A nanobody against a thioredoxin family protein from Chloroflexota

A glycine set in a helix is the most distinctive residue of this site: with no side chain, it leaves the backbone open beside nearby leucines and an aspartate. The target is a thioredoxin family protein from Chloroflexota, and the binder is a nanobody. Nothing here rests on measurement, since all structures and effects are predicted.

Target sequence: MKIELLWFDGCPNHKAADKLLSQTLSELDISDPIQRIEVPDLATGEQTKFAGSPSIRIDDIDIDPTYEDTGDYTPRCRVYFTSDGFKGVPEKAWIVDSLGRASQEIAALNS

Starting nanobody: QVQLQESGGGLVQPGGSLRLSCAASGTIANIRFLGWYRQAPGKERELVASISNKGKSLYAESVEGRFTISRDNVKNTLYLQMNSLKPEDTAMYYCRDHSRGSWGQGTQVTVSS

Co-folded model of the target and the binder:
């Protein structure tokens, strides 16, 4: 599966998101590498359809179940509405759900 | 479509134990990730634990060391052993197939003195 962390240096929360993602993959024994993609400018934001920092995608799908493409790709900080209120990082449960979705497409190859 | 049905909830005193079951209507051996969620009154549904088809598991911080998730691929059943229960564990508990996104209907756990 393809695992991406998109980030902007002006927003420090990508360090916490990286830790959360790495820990979740390790706990579930998933060895697929994380592609870390810096989005320093609007041109890169447009190319990636950047939704703010940090963003996590699995197989090109944002892990936030409420994600909508607003058309604003400016490098900026992202706020998530989680089960525990507003946060600057995604929720672990969204990572697990997205891994489950991606694994459904790969299950026959891994059995 | 695999259907999920929770059971084993009930009323228990603080410090007590319960074992939840989630029976599936079909095979679960090829479902890579299964999990338990809970929803307390006035709160959002939250992840409690997940388990892979290879037996790897993770837990919410609030339940680590007290709850144990397990699965029986022969009986097509997911379990949650809940020990050292606290009033804050009071919630409706749901099982979930993370791969298909399906939910069971829930079983109520109430921890009160």
């Amino acid at each position: 599966m393809k695992i991406e962390l998109l980030w902007f240096d002006g927003c420090p929360n990508h360090k916490a998101a990286d830790k959360l993602l790495s820990q979740t993959l390790s706990e579930l024994d998933i060895s697929d590498p994380i592609q870390r993609i810096e989005v320093p400018d609007l041109a890169t934001g447009e190319q990636t359809k950047f939704a703010g920092s940090p963003s996590i995608r699995i197989d090109d799908i944002d892990i936030d179940p409420t994600y909508e493409d607003t058309g604003d790709y400016t490098p900026r900080c992202r706020v998530y509405f989680t089960s525990d209120g507003f946060k600057g990082v995604p929720e672990k449960a969204w990572i697990v759900d997205s891994l489950g979705r991606a694994s459904q497409e790969i299950a026959a190859l891994n059995s | 479509q695999v259907q999920l049905q929770e059971s084993g909830g009930g009323l228990v005193q603080p410090g007590g134990s319960l074992r939840l079951s989630c029976a599936a209507s079909g095979t679960i051996a090829n479902i890579r990730f299964l999990g338990w969620y809970r929803q307390a009154p006035g709160k959002e549904r939250e992840l409690v634990a997940s388990i892979s088809n290879k037996g790897k598991s993770l837990y919410a911080e609030s339940v680590e060391g007290r709850f144990t998730i397990s699965r029986d691929n022969v009986k097509n059943t997911l379990y949650l052993q809940m020990n050292s229960l606290k009033p804050e564990d009071t919630a409706m508990y749901y099982c979930r197939d993370h791969s298909r996104g399906s939910w069971g209907q829930g079983t109520q756990v109430t921890v009160s003195s």

Residues are numbered sequentially along each chain, not by an antibody scheme. Each round makes a mutation in the best design so far and is compared with that design.

Round 1. Phe33→Trp changes a CDR1 residue that rests against the target's Leu28, Ile30, Leu99 and Gly100, the helical glycine. With this mutation, predicted binding weakens sharply. The variant has no reliable docked position, probably because the larger indole overfills a hydrophobic patch that accommodates a phenyl ring.

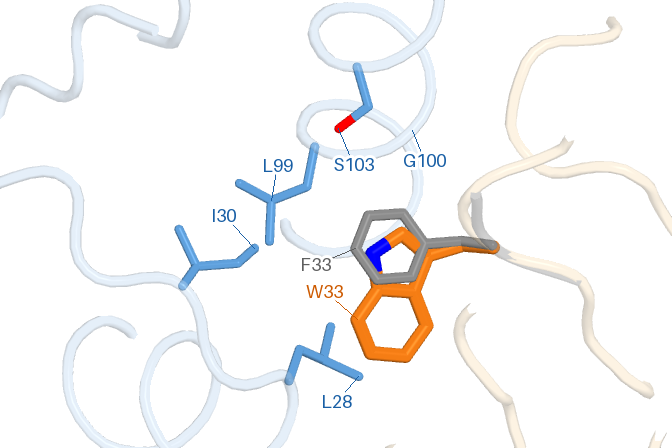
Phe33→Trp laid onto the earlier design's pose near Leu28, Ile30, Leu99 and Gly100, with the old side chain gray, the new one orange and target residues blue. The close-ups each come from a single predicted structure, whose polar contacts are dashed; some don't hold up in repeat predictions, and the text doesn't count them.

Round 2. Ser99→Leu replaces a CDR3 serine that hydrogen-bonds to the backbone of the target's Gly100. Where this change is made, computed affinity falls steeply. No dependable complex emerges. A branched, nonpolar side chain plausibly sits badly so close to exposed helix backbone.

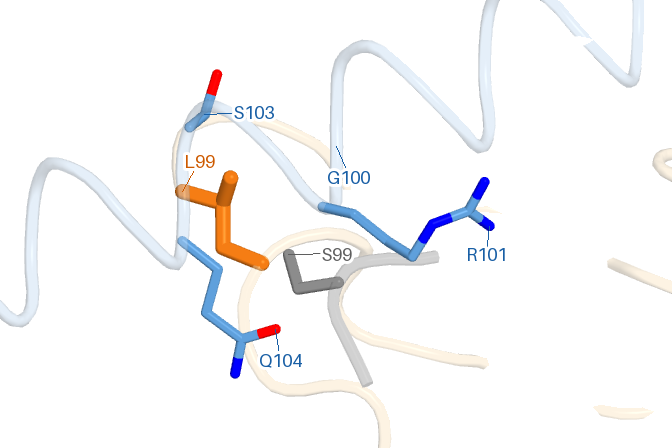
Ser99→Leu with the target's Gly100, Arg101, Ser103 and Gln104.

Round 3. Arg32→Tyr alters a CDR1 residue that lies against the target's Ser103 and hydrogen-bonds to it. Once tyrosine is introduced, the nanobody is predicted to bind about as well as before, and arginine stays. The ring touches the target's Ser103 and Ala107 without the hydrogen bond. Elsewhere, the binder's Tyr37 trades its hydrogen bond to the target's Asp97 for contact with Ala93, and the binder's Ser99 settles against Gly100. The gains and losses may simply cancel.

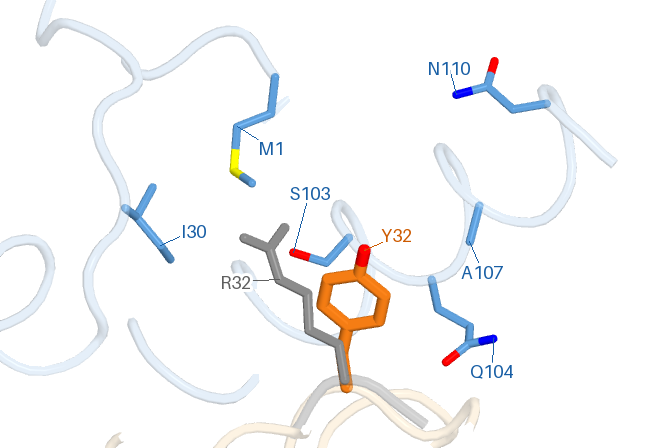
Arg32→Tyr with target residues including Ser103, Gln104 and Ala107.

Round 4. Phe33→Tyr adds a hydroxyl to the ring that meets the target's Leu28, Ile30, Leu99 and Gly100. Following this mutation, the nanobody is expected to bind far less tightly. Its placement becomes uncertain, which suggests that the patch offers neither room nor a partner for a polar tip.

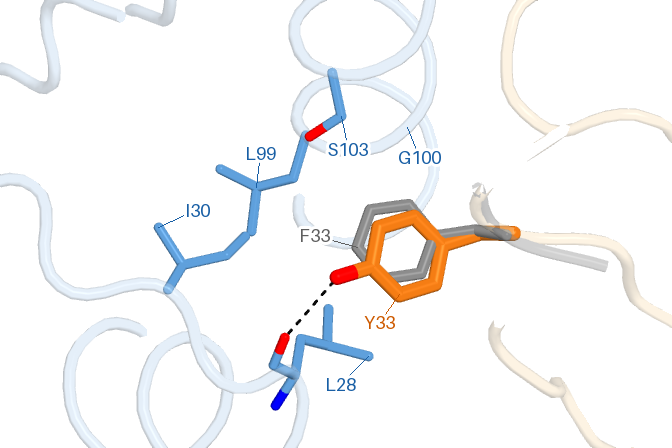
Phe33→Tyr with the target's Leu28, Ile30, Leu99 and Gly100.

Round 5. Arg96→Phe replaces the CDR3 arginine that forms a salt bridge with the target's Asp97. The predicted result: binding deteriorates greatly versus the best design so far. The chains adopt no convincing arrangement. Phenylalanine cannot pair with a carboxylate, so the lost bridge is the likely cause.

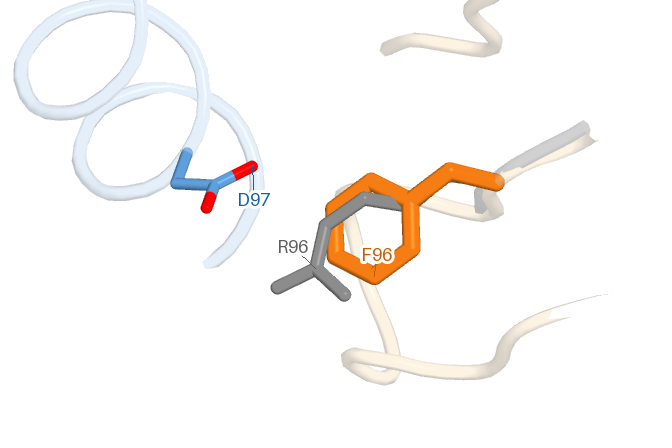
Arg96→Phe laid onto the earlier design's pose beside the target's Asp97.

Round 6. Ser57→Asn changes a CDR2 residue that only grazes the target's Glu27. Versus the best design so far, this variant is predicted to be much the weaker binder. It cannot be placed with confidence, and so slight an original contact does not explain why.

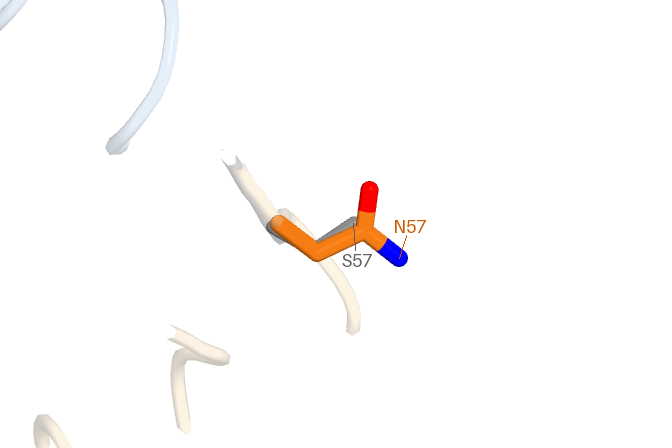
Ser57→Asn, with no target residue close enough to be drawn.

Round 7. Phe33→Asp puts a carboxylate where the ring contacts the target's Leu28, Ile30, Leu99 and Gly100. With aspartate here, modelled binding weakens drastically. No trustworthy binding mode remains. Taken with tryptophan and tyrosine, this suggests that the patch needs a nonpolar group of about phenylalanine's size.

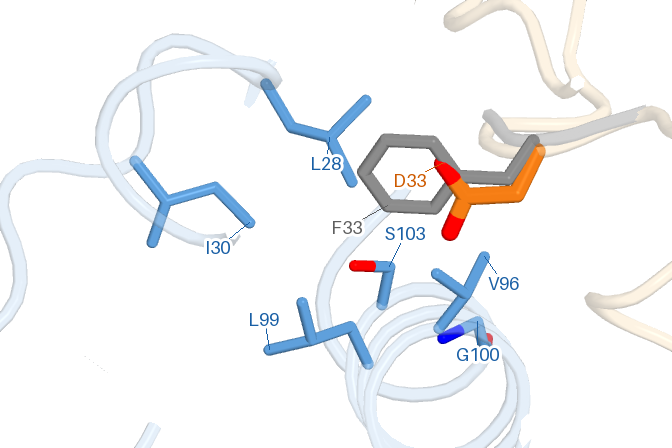
Phe33→Asp laid onto the earlier design's pose near the target's Leu28, Ile30, Leu99 and Gly100.

Round 8. His98→Leu replaces a CDR3 residue that leans on the target's Val96 and hydrogen-bonds to Asp97. Where leucine is substituted, predicted affinity drops a long way. The docking is unresolved. Leucine could suit the valine but offers the aspartate nothing, so histidine's mix of flat ring and polar nitrogen probably matters.

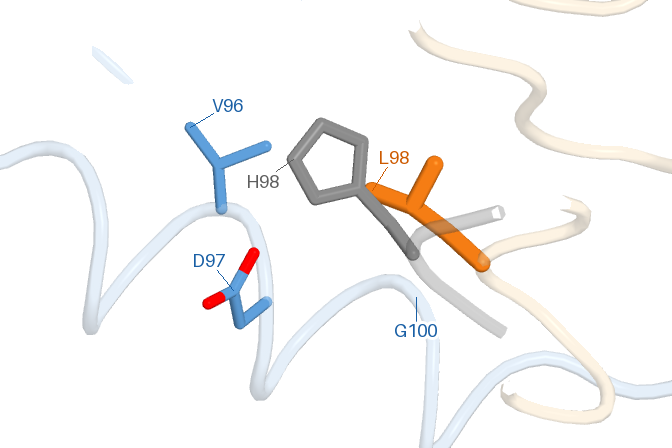
His98→Leu with the target's Val96, Asp97 and Gly100.

Round 9. Arg100→Glu reverses the charge of a CDR3 residue that just brushes the target's Gln104. Once glutamate is introduced, the nanobody becomes a weaker binder in the prediction. The new side chain finds no lasting contact, and the binder's Ser99 loses its hydrogen bond to the target's Gly100. Arginine may help hold this stretch of loop against the helix.

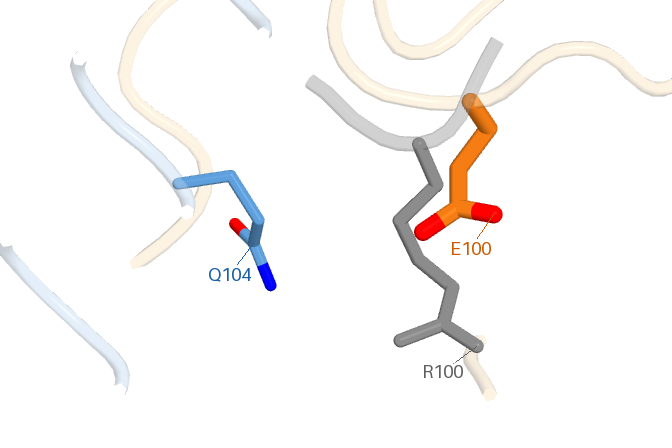
Arg100→Glu with the target's Gln104.

Round 10. Arg32→Met replaces the CDR1 arginine that touches and hydrogen-bonds to the target's Ser103. Following this mutation, the nanobody is expected to bind more tightly, and Met32 is carried forward. Methionine keeps the contact without the hydrogen bond. The binder's Tyr37 again exchanges its bond to the target's Asp97 for contact with Ala93, and the binder's Ser99 rests on Gly100. Tyrosine brought the same shifts with no gain, so the benefit more likely comes from a slimmer, less polar side chain.

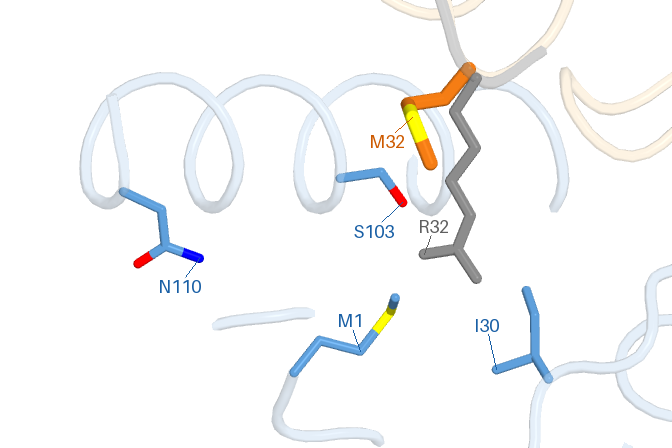
Arg32→Met with target residues including Ile30 and Ser103.

Round 11. Ser50→Met enlarges a CDR2 residue in marginal contact with the target's Val96. The computed outcome: binding deteriorates severely versus the best design so far. No credible complex forms. Although methionine suits valine chemically, there may be too little space for it.

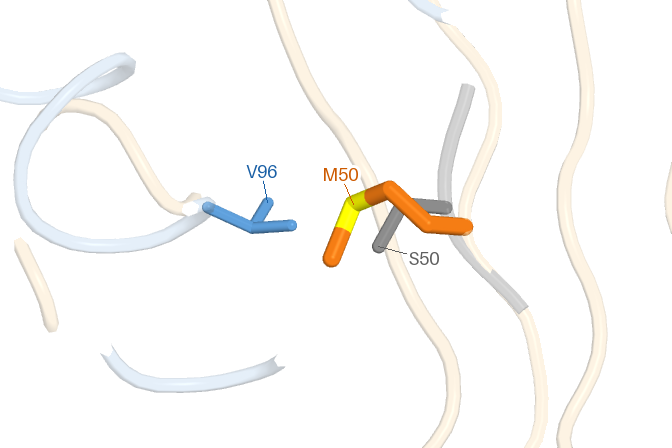
Ser50→Met with the target's Val96.

Round 12. Leu58→Asp changes a CDR2 residue that, in the current design, sits against the target's Glu27, Leu28 and Lys92. Versus the best design so far, the aspartate variant is predicted to be far weaker. Its position on the target is undefined. It probably gives up hydrophobic contact with Leu28 while bringing a like charge toward Glu27.

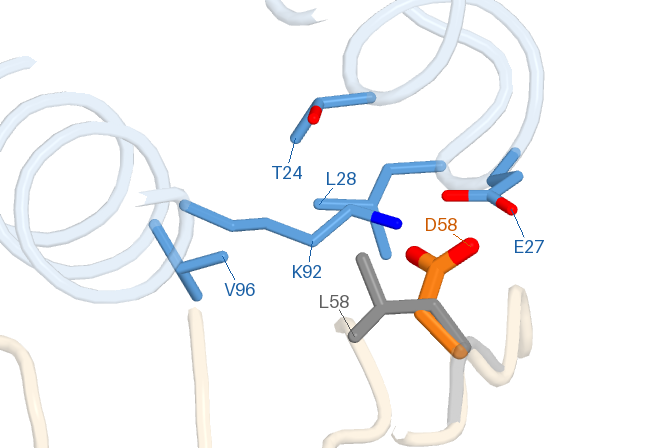
Leu58→Asp laid onto the earlier design's pose near the target's Glu27, Leu28 and Lys92.

Round 13. Lys56→Asp reverses the charge of a CDR2 residue lying along the target's Leu28 and Asp29. With this mutation, predicted binding weakens greatly. No consistent fit is found. Lysine offers a hydrocarbon stem to the leucine and a positive charge near Asp29, whereas a short acid would likely be repelled.

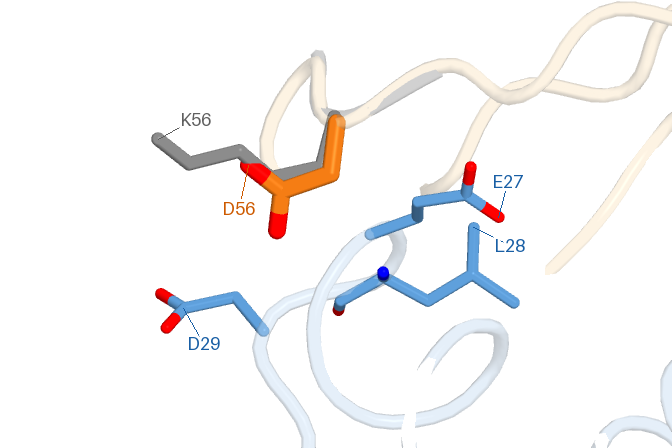
Lys56→Asp laid onto the earlier design's pose near the target's Glu27, Leu28 and Asp29.

Round 14. Leu58→Lys places a positive charge where leucine meets the target's Glu27, Leu28 and Lys92. Where this change is made, modelled affinity plunges. The binding geometry is again unreliable. Both charges fare badly here, suggesting that the position depends on nonpolar packing despite its charged neighbours.

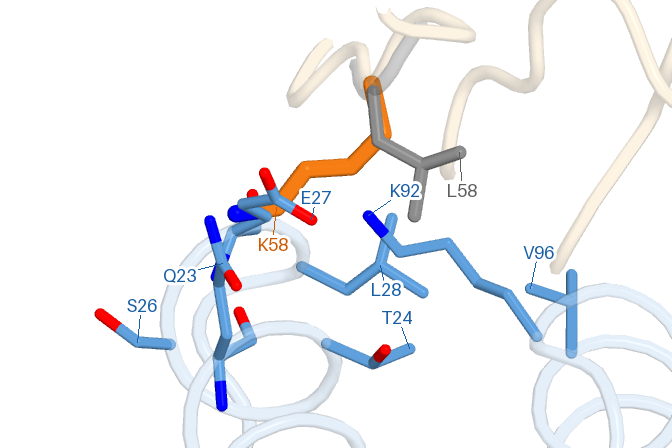
Leu58→Lys laid onto the earlier design's pose near the target's Glu27, Leu28 and Lys92.

Round 15. Ser99→Asp changes the CDR3 serine that now rests on the target's Gly100. Once aspartate is introduced, the nanobody is predicted to become a tighter binder, and Asp99 is carried forward with Met32. Aspartate keeps the glycine contact, and the binder's Phe33 gains contact with the target's Val96. A short polar side chain may seat the loop well where leucine does not. The target's Arg101 is nearby, but no salt bridge appears.

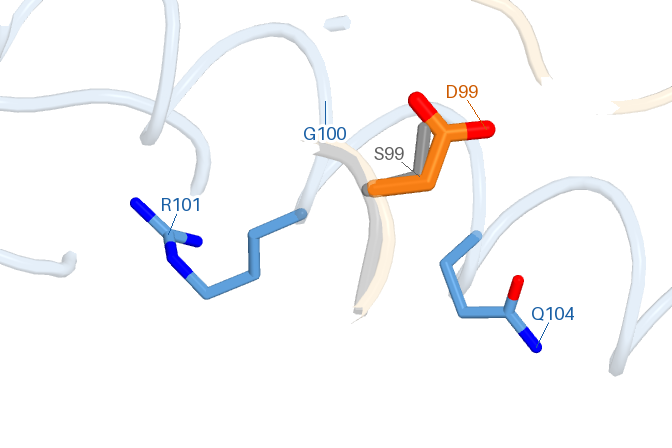
Ser99→Asp with the target's Gly100, Arg101 and Gln104.

Round 16. Leu58→Ile moves the branch point of the side chain that touches the target's Glu27, Leu28 and Lys92. Following this mutation, the nanobody is expected to bind about as tightly as the best design so far, so leucine stays. Isoleucine keeps the same contacts, and the backbone of the binder's Tyr59 gains a hydrogen bond to the target's Lys92. Hydrophobic bulk seems to matter more than exact shape.

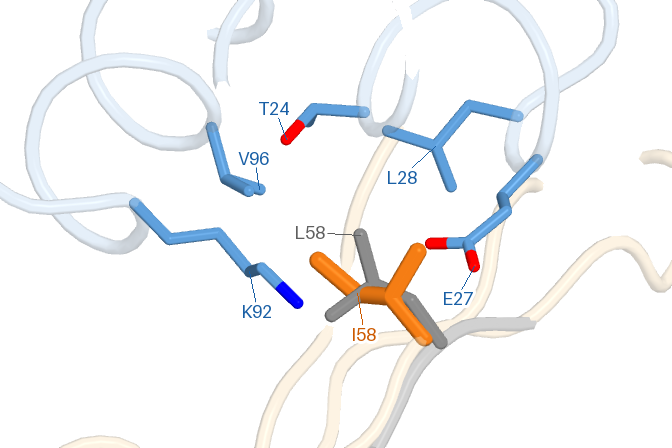
Leu58→Ile with the target's Glu27, Leu28 and Lys92.

Round 17. Met32→Thr shortens the CDR1 side chain resting on the target's Ser103. The prediction: binding holds roughly steady versus the best design so far, and methionine is retained. Threonine makes the same contact, so neither length nor sulfur appears essential.

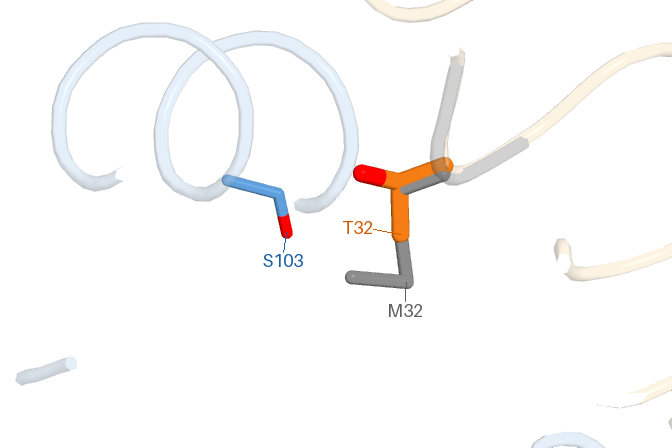
Met32→Thr with the target's Ser103.

Round 18. Asp99→Gln lengthens and neutralizes the CDR3 side chain against the target's Gly100. Versus the best design so far, this variant is predicted to bind much more weakly. It has no well-defined docking. Neutral serine is tolerated, so lost charge alone is an unlikely cause; the position seems to need a side chain that is both short and polar.

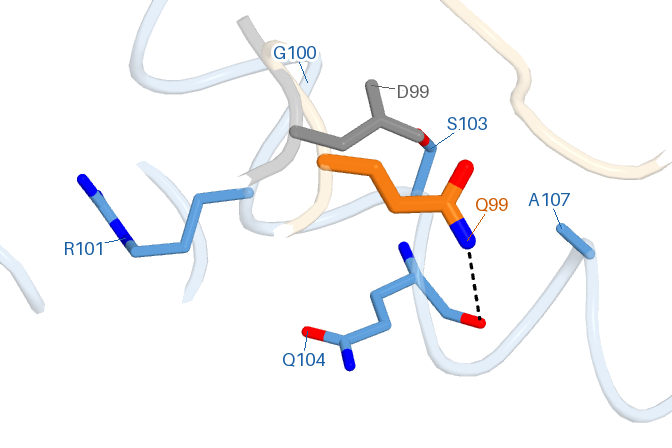
Asp99→Gln with target residues including Gly100, Arg101 and Gln104.

Round 19. Met32→Gln puts an amide of similar length in place of the methionine touching the target's Ser103. With glutamine, predicted binding weakens, and methionine stays. The contact persists, so contacts alone do not explain the loss. Glutamine, arginine and tyrosine all end in polar groups on long side chains, which may suit this spot less well than methionine or compact threonine.

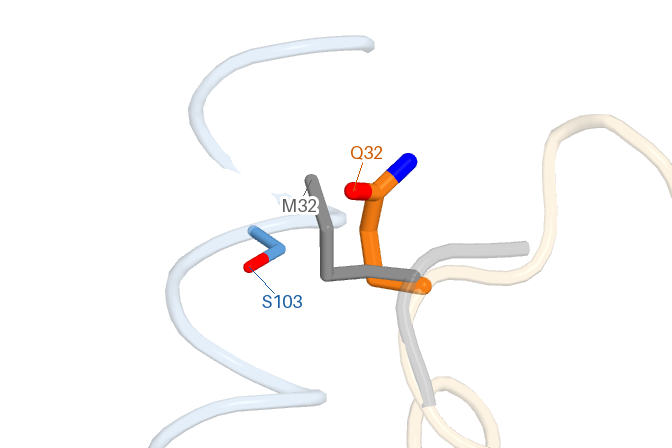
Met32→Gln with the target's Ser103.

The best design overall carries Arg32→Met and Ser99→Asp. It is predicted to bind far better than the starting nanobody, and its interface is modelled with confidence.

Final nanobody: QVQLQESGGGLVQPGGSLRLSCAASGTIANIMFLGWYRQAPGKERELVASISNKGKSLYAESVEGRFTISRDNVKNTLYLQMNSLKPEDTAMYYCRDHDRGSWGQGTQVTVSS

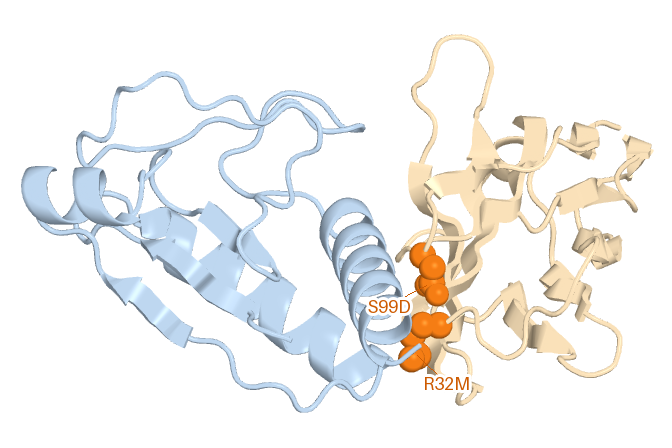
The whole final complex, with the target pale blue, the binder pale orange and the side chains that differ from the start as orange spheres.

For this target, the predictions favor a snug hydrophobic centre with polar partners beside it. The binder's Phe33 covers the target's Leu28, Val96, Leu99 and Gly100, and larger, hydroxylated or charged replacements are best avoided. Binder position 58 wants leucine or isoleucine against the target's Glu27, Leu28 and Lys92, rather than either charge. The binder's Arg96 and His98 should keep their polar bonds to the target's Asp97, and its Lys56 should not turn acidic beside the target's Asp29.

Over the target's Gly100, the predictions favor a short polar residue at binder position 99, with aspartate ahead of serine and both well ahead of leucine or glutamine. Against the target's Ser103, binder position 32 does best with methionine or threonine. The binder's Arg100, which hydrogen-bonds to the target's Gln104 in the final model, is preferred to glutamate. Framework residues also touch the target, Tyr37 and Leu47 at its Ala93 and Glu44 at its Ser83, but their preferences are untested. Finally, light contact does not imply spare room: enlarging the binder's Ser50 or Ser57 carries a large predicted cost.